Student: What surface does this minibinder cover on its target, a ComF family protein from Actinomycetes?

The target sequence is: MPNARATCPSCQGEKLPSHYLCLTCWRKIPEATRKALNRRDAAAFRRLSDLREQLRRNVPLNEIQVTP

The 94-residue starting binder is: SSPAEQILENRIRLKNLEIMIDVLEEEVDDPEMKKKLKEARKTVEKVKKKVTPAQSKIIDKLFNIVMSVFNQLPSEEQFDKAGKKINKKVAEAQ

Modelled complex:
Amino acid sequence: MPNARATCPSCQGEKLPSHYLCLTCWRKIPEATRKALNRRDAAAFRRLSDLREQLRRNVPLNEIQVTP
Amino acid sequence: SSPAEQILENRIRLKNLEIMIDVLEEEVDDPEMKKKLKEARKTVEKVKKKVTPAQSKIIDKLFNIVMSVFNQLPSEEQFDKAGKKINKKVAEAQ
């Protein structure tokens, strides 16, 4: 059986379920934002929610920022 | 950072993981996701018995599992609800 695949919330392309975005879209996110999103603290859920909201509002990927 | 600081950090991370697991268990209907959360909780309970500086790697793995479950919640409503609950409970625990 093939592994499950999910949909990238940015481009609607295929991504691994555990990834926030597909690799193509992820690389367009500013490095500082990617570092913040990868922090493994309780605020990670808020940062991911903030990312998802900005995608829904069509903020360009290279302009996305999240509160640390 | 000192071993004592690392132990304190690991205890805080484990407490936060317990909060995340508690909230997500309420929101998840998918049996496979429930199984992942149950297994993560078992590992958290084992690690809590003797917290050491070396446990940062297993705590990272547990965190990744829990965040993957969060990332896969099926609706924006459930995602936002879980996130708000976690933020509130973490703030209350400090």
């Amino acid at each position: 059986m093939p592994n499950a695949r999910a949909t990238c919330p940015s481009c609607q392309g295929e991504k691994l379920p555990s990834h926030y975005l597909c690799l193509t879209c992820w690389r367009k996110i500013p490095e500082a934002t990617r570092k913040a999103l990868n922090r493994r603290d309780a605020a990670a859920f808020r940062r991911l929610s903030d990312l998802r909201e900005q995608l829904r509002r069509n903020v360009p990927l290279n302009e996305i920022q999240v509160t640390p | 950072s000192s071993p004592a600081e690392q132990i304190l950090e690991n205890r805080i991370r484990l407490k936060n993981l317990e909060i995340m697991i508690d909230v997500l268990e309420e929101e998840v209907d998918d049996p496979e996701m429930k199984k992942k959360l149950k297994e993560a909780r078992k590992t958290v309970e084992k690690v809590k018995k003797k917290v050491t500086p070396a446990q940062s790697k297993i705590i990272d793995k547990l965190f990744n599992i829990v965040m993957s479950v969060f990332n896969q919640l099926p609706s924006e409503e459930q995602f936002d609800k879980a996130g708000k609950k976690i933020n509130k409970k973490v703030a209350e625990a400090q």

Tutor: It covers a helical stretch of the target, including Ala44, Phe45, Leu48 and Arg52, and neighboring loops carrying Pro17 to Tyr20 and Arg40 to Ala42. The binder meets this mixture of hydrophobic and charged groups mainly through helices 3 and 4. All structures and binding effects here are predicted by computation, not measured in a laboratory.

Student: How does a variant with the binder mutations p.Asn64Glu and p.Phe79Tyr fare?

Tutor: It ranks lower than the start, which remains the working design. Originally, Asn64 on helix 3 hydrogen-bonds to target Arg40, and Phe79 on helix 4 rests against target Leu48, Ser49 and Arg52. The variant cannot be placed reliably, and neither mutation can be blamed alone.

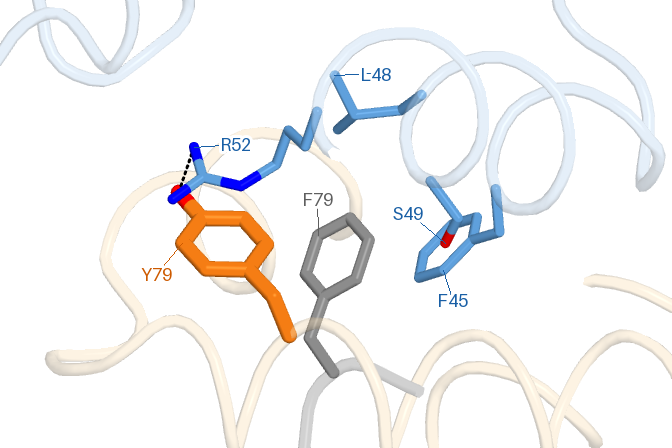
The p.Phe79Tyr mutation, with the old side chain gray, the new one orange, and target Phe45, Leu48, Ser49 and Arg52 blue. These views use one predicted model apiece and draw its polar contacts as dashes; the text follows the consensus of the predictions, so the two can differ.

Student: What about p.Glu76Ile, on helix 4?

Tutor: It is predicted to be harmless but brings no gain, so it is not kept. Glutamate forms a salt bridge with target Arg52, whereas isoleucine only grazes target Arg56. Binder Met20 also leaves target Ala42. The salt bridge appears dispensable here.

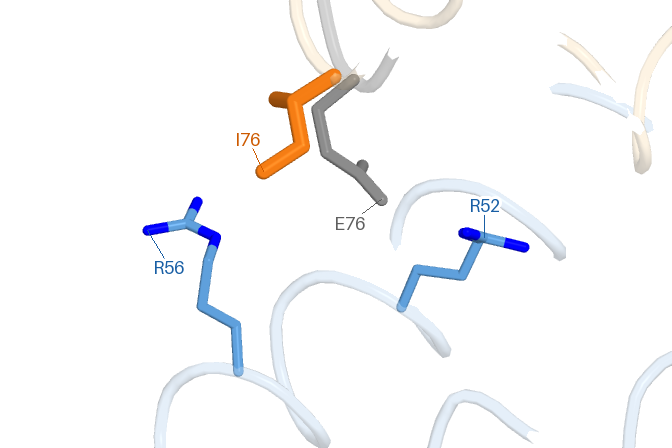
The p.Glu76Ile mutation beside target Arg52 and Arg56.

Student: And p.Asn87Phe, farther along that helix?

Tutor: The ranking is about the same, and Asn87 stays. Asparagine brushes target Phe45, while phenylalanine finds no lasting partner, and binder Met20 again loses target Ala42. Extra hydrophobic surface presumably offers little unless it meets the target.

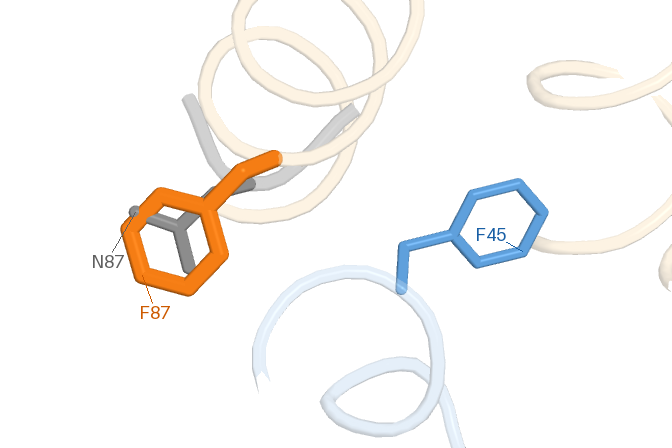
The p.Asn87Phe mutation near target Phe45.

Student: What does p.Gln72Asn do on helix 3?

Tutor: It comes out far ahead in the prediction and enters the working design. Glutamine lies against target Pro17; asparagine keeps that contact and hydrogen-bonds to the proline's backbone, suggesting that the shorter side chain positions its amide better. Binder Asp80 also gains a salt bridge with target Arg56, while binder Met20, Phe63 and Ser68 lose contact with target Ala42, Asp41 and Ser18, respectively.

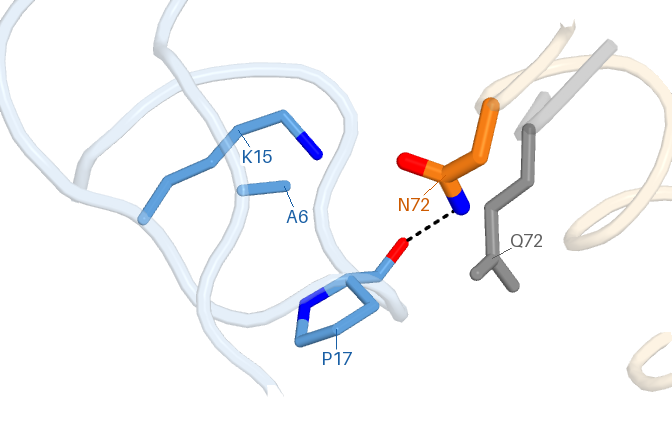
The p.Gln72Asn mutation with target Ala6, Lys15 and Pro17.

Student: How does p.Phe63Lys, on the same helix, compare?

Tutor: It is predicted to impair binding severely. Phenylalanine sits against target Arg40 and Ala44, but lysine yields no dependable bound arrangement. A flexible, positive side chain probably substitutes poorly for a ring beside an arginine.

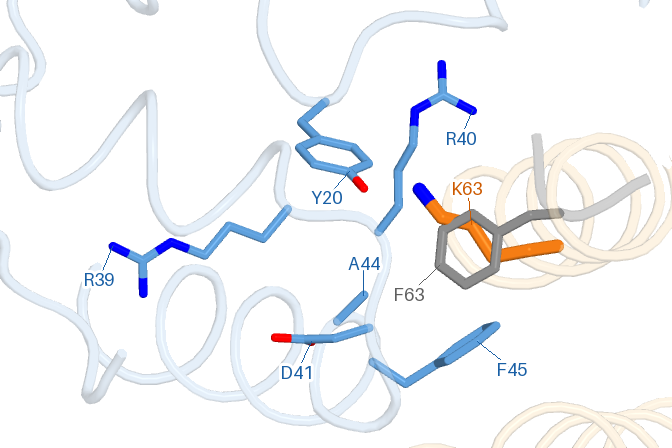
The p.Phe63Lys mutation among target residues including Arg40, Asp41, Ala44 and Phe45.

Student: What happens with p.Asn72Phe?

Tutor: This variant is far inferior by the score. The hydrogen bond and packing at target Pro17 vanish, and the ring merely skims target Arg5. Binder Phe63 and Ser68 regain target Asp41 and Ser18, but Phe63 loses target Ala44. Binder Asp60 also loses its salt bridge to target Arg40, and binder Asn71 its bond to the target's His19 backbone. The site seems to suit a small polar group.

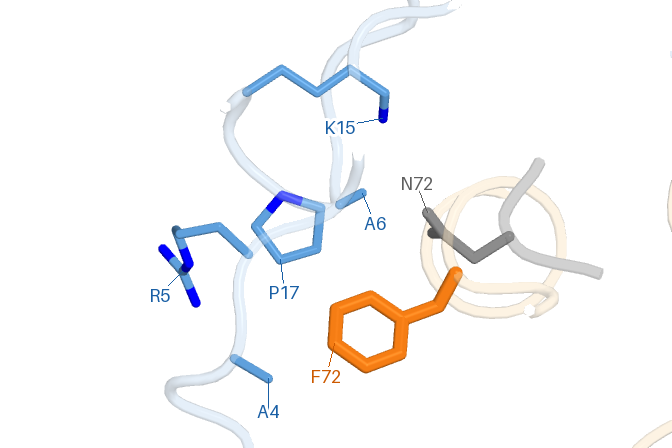
The p.Asn72Phe mutation with target residues including Arg5, Lys15 and Pro17.

Student: Where does p.Phe79Trp rank?

Tutor: Much lower than the working design. Phenylalanine fits against target Leu48, Ser49 and Arg52, whereas tryptophan leaves the binder's placement uncertain. Its double ring may be too bulky.

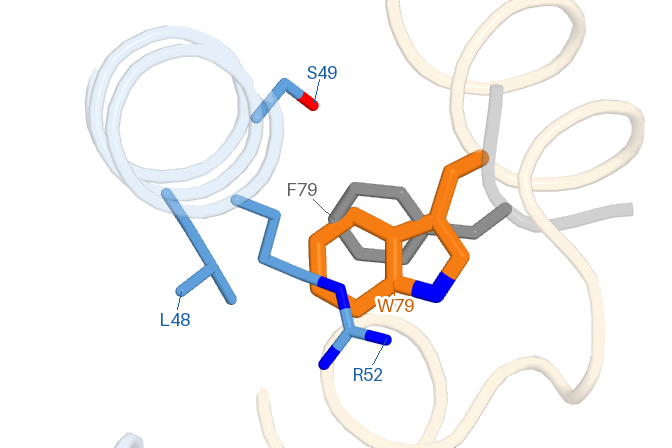
The p.Phe79Trp mutation beside target Leu48, Ser49 and Arg52.

Student: And p.Phe79Asp?

Tutor: That is predicted to be very harmful. Aspartate trades the ring's packing for a salt bridge with target Arg56, and binder Glu76 loses its bridge to target Arg52. Complementary charge apparently cannot replace the ring's broad contact.

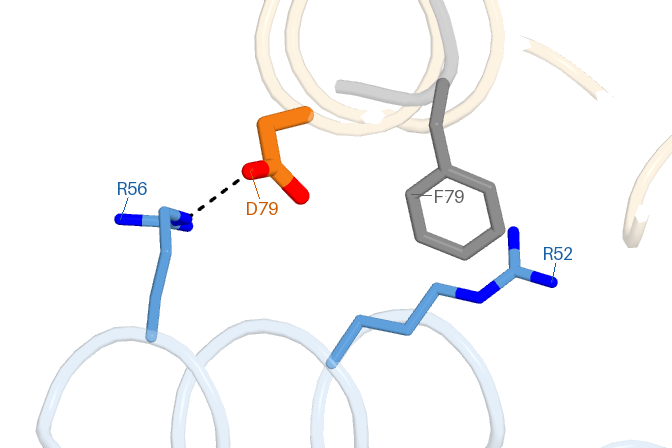
The p.Phe79Asp mutation near target Arg52 and Arg56, with the old binder superimposed on the new pose.

Student: What comes of p.Arg13Gln, on helix 1?

Tutor: It comes out behind in the prediction, so Arg13 stays. Arginine has only glancing contact with target Arg40, while glutamine hydrogen-bonds to that residue's backbone. These contacts do not explain the result.

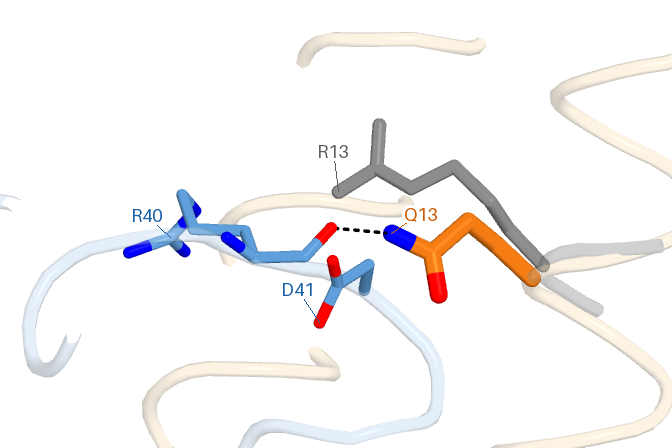
The p.Arg13Gln mutation with target Arg40 and Asp41.

Student: How about p.Met67Tyr together with p.Phe79Thr?

Tutor: The pair ranks far lower. Met67, on helix 3, nestles against target Tyr20, Ala44 and Phe45, while Phe79 lies along the target helix. With both replaced, no trustworthy complex emerges. Tyrosine might crowd its site and threonine underfill the other, but their effects cannot be separated.

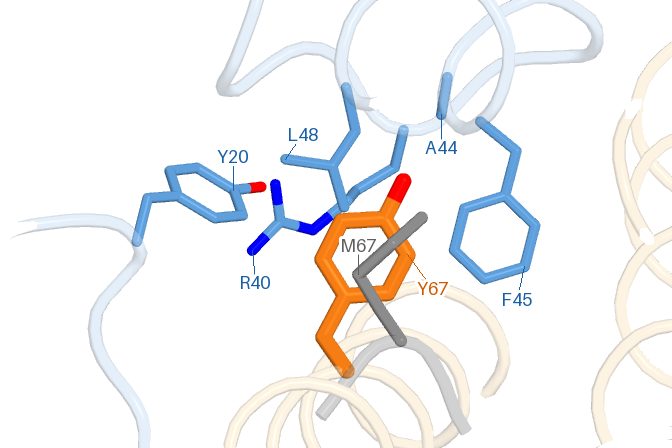
The p.Met67Tyr mutation among target Tyr20, Arg40, Ala44, Phe45 and Leu48.

Student: What is the effect of p.Ser75Asp, in a binder loop?

Tutor: It is essentially neutral by the score and is not carried forward. Neither side chain holds a consistent contact with the target, which probably accounts for the indifference.

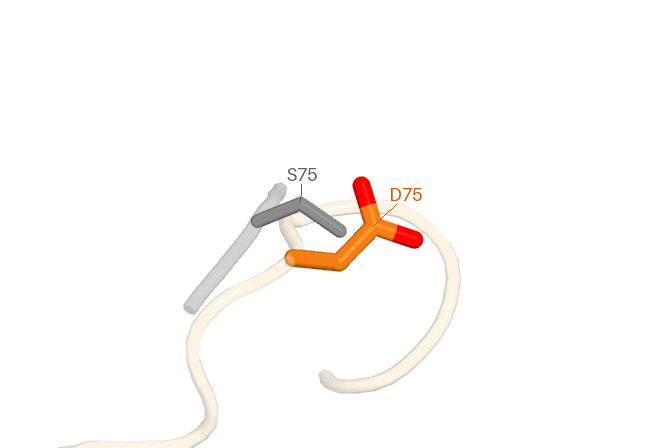
The p.Ser75Asp mutation, with no target residue close enough to draw.

Student: And p.Met67Leu?

Tutor: It is predicted to improve binding greatly and joins the working design. Leucine retains target Ala44 and Phe45 and touches Arg40 in place of Tyr20. Binder Phe63 regains target Asp41, binder Ser68 hydrogen-bonds to the target's Pro17 backbone, and binder Asn71 shifts a backbone bond from target Pro17 to Tyr20. Binder Asp60 loses its salt bridge to target Arg40. A compact, branched hydrophobic side chain may seat helix 3 better.

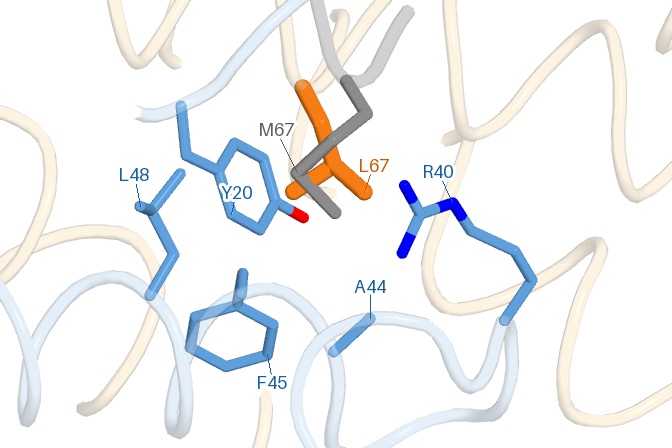
The p.Met67Leu mutation among target Tyr20, Arg40, Ala44, Phe45 and Leu48.

Student: How does p.Phe79Gln fare on that background?

Tutor: It falls far behind in the prediction. The ring's packing against target Ser49 and Arg52 gives way to a hydrogen bond with Arg52, and binder Glu76 gains contact with target Arg56. Again, a polar link seems a poor exchange for the ring.

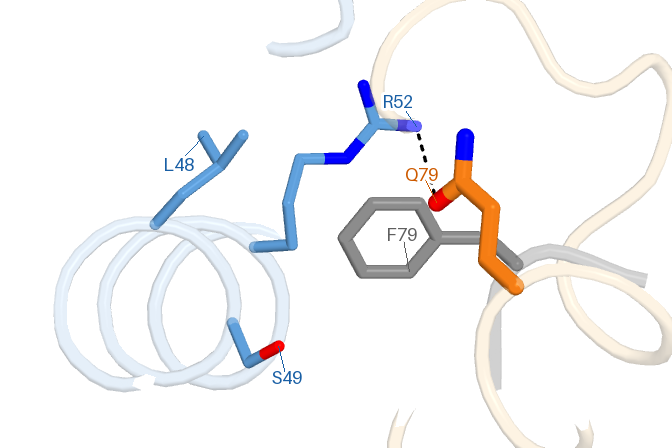
The p.Phe79Gln mutation beside target Leu48, Ser49 and Arg52.

Student: What about p.Asn16Thr with p.Met20Ala, both on helix 1?

Tutor: This variant is superior by the score and becomes the working design. Asn16 touches target Ala42, and threonine adds target Phase45's neighborless ring face to that; more simply, it touches both Ala42 and Phe45. Ala20 keeps methionine's contact with Phe45. Binder Asn87 now rests against target Arg46 and hydrogen-bonds to its backbone and to target Ser49. Less bulk may let the helices settle closer, though neither mutation earns the credit alone.

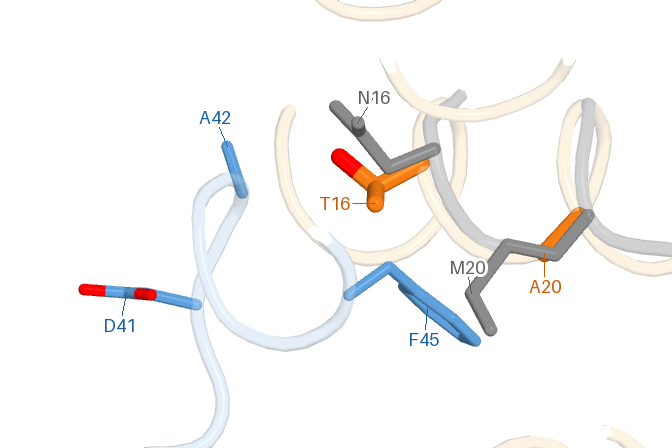
The p.Asn16Thr and p.Met20Ala mutations with target Asp41, Ala42 and Phe45.

Student: What do p.Ile12Arg and p.Asn64Asp do together?

Tutor: They leave the ranking roughly unchanged, and neither is kept. On helix 1, Ile12 scarcely reaches target Ala42, and arginine has no stable partner. Asp64 replaces the hydrogen bond to target Arg40 with a salt bridge. The mutations could each be neutral or could offset one another.

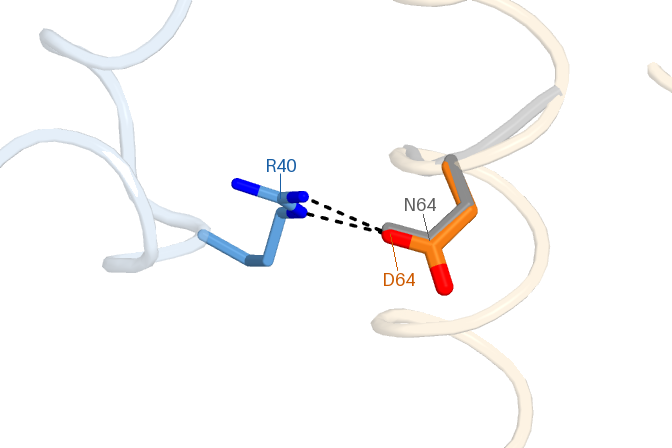
The p.Asn64Asp mutation beside target Arg40.

Student: Where does p.Phe79His stand?

Tutor: About level with the working design, which keeps Phe79. Histidine retains contact with target Arg52 but not Leu48 or Ser49. Given the other replacements, a flat ring of modest size may be what matters here, although the backgrounds differ.

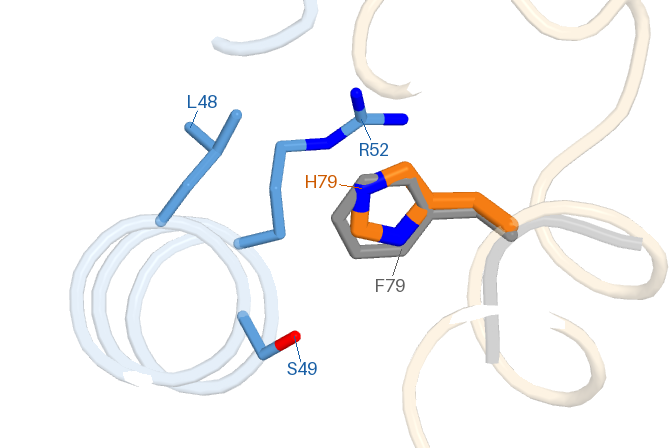
The p.Phe79His mutation beside target Leu48, Ser49 and Arg52.

Student: And p.Leu67Lys?

Tutor: It ranks lower, so leucine stays. In this working design, leucine contacts target Tyr20, Arg40, Ala44 and Phe45. Lysine exchanges Arg40 for target Leu48 and adds hydrogen bonds to Tyr20 and the target's Leu37 backbone. Binder Asn71 moves its backbone bond from target Tyr20 to His19. Burying a charge among hydrophobic groups probably costs more than the new bonds return.

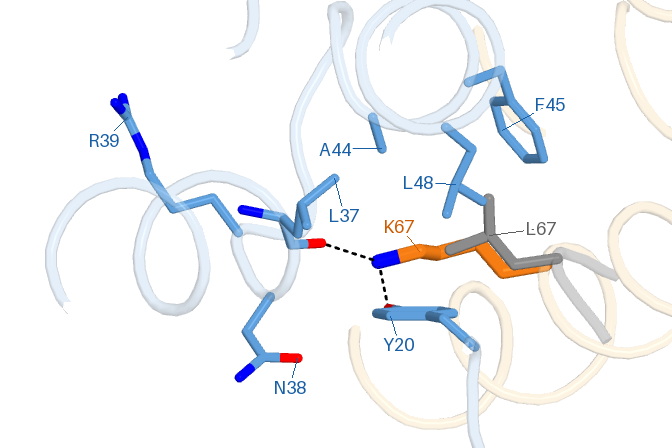
The p.Leu67Lys mutation among target residues including Tyr20, Leu37, Ala44, Phe45 and Leu48.

Student: Which design ranks highest overall?

Tutor: The one combining p.Asn16Thr, p.Met20Ala, p.Met67Leu and p.Gln72Asn. It ranks far above the start, and its interface is predicted with confidence.

Its sequence is: SSPAEQILENRIRLKTLEIAIDVLEEEVDDPEMKKKLKEARKTVEKVKKKVTPAQSKIIDKLFNIVLSVFNNLPSEEQFDKAGKKINKKVAEAQ

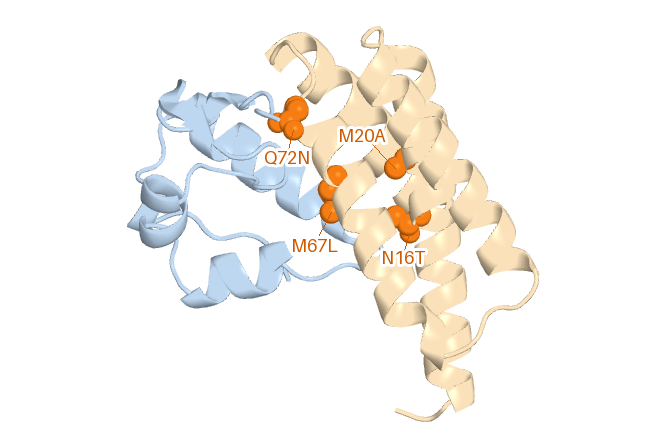
The whole final complex, with the target pale blue, the binder pale orange, and side chains that differ from the start as orange spheres.

Student: So what does this target want from a binder?

Tutor: The predictions favor a hydrophobic center over target Ala44, Phe45 and Leu48, supplied by binder Phe63, Leu67 and Phe70, though Phe70 is never varied. Binder position 79 suits a modest ring, phenylalanine or histidine, against target Arg52. Position 72 suits asparagine, whose short amide reaches the target's Pro17 backbone and, in the final design, Lys15. On helix 1, the predictions favor keeping Arg13 and pairing Thr16 with Ala20 beside target Phe45.

They disfavor lysine at binder positions 63 and 67, phenylalanine at 72, and either an oversized ring or a ringless polar side chain at 79. An added hydrogen bond or salt bridge does not by itself promise better predicted binding, especially when it sacrifices packing or buries a charge.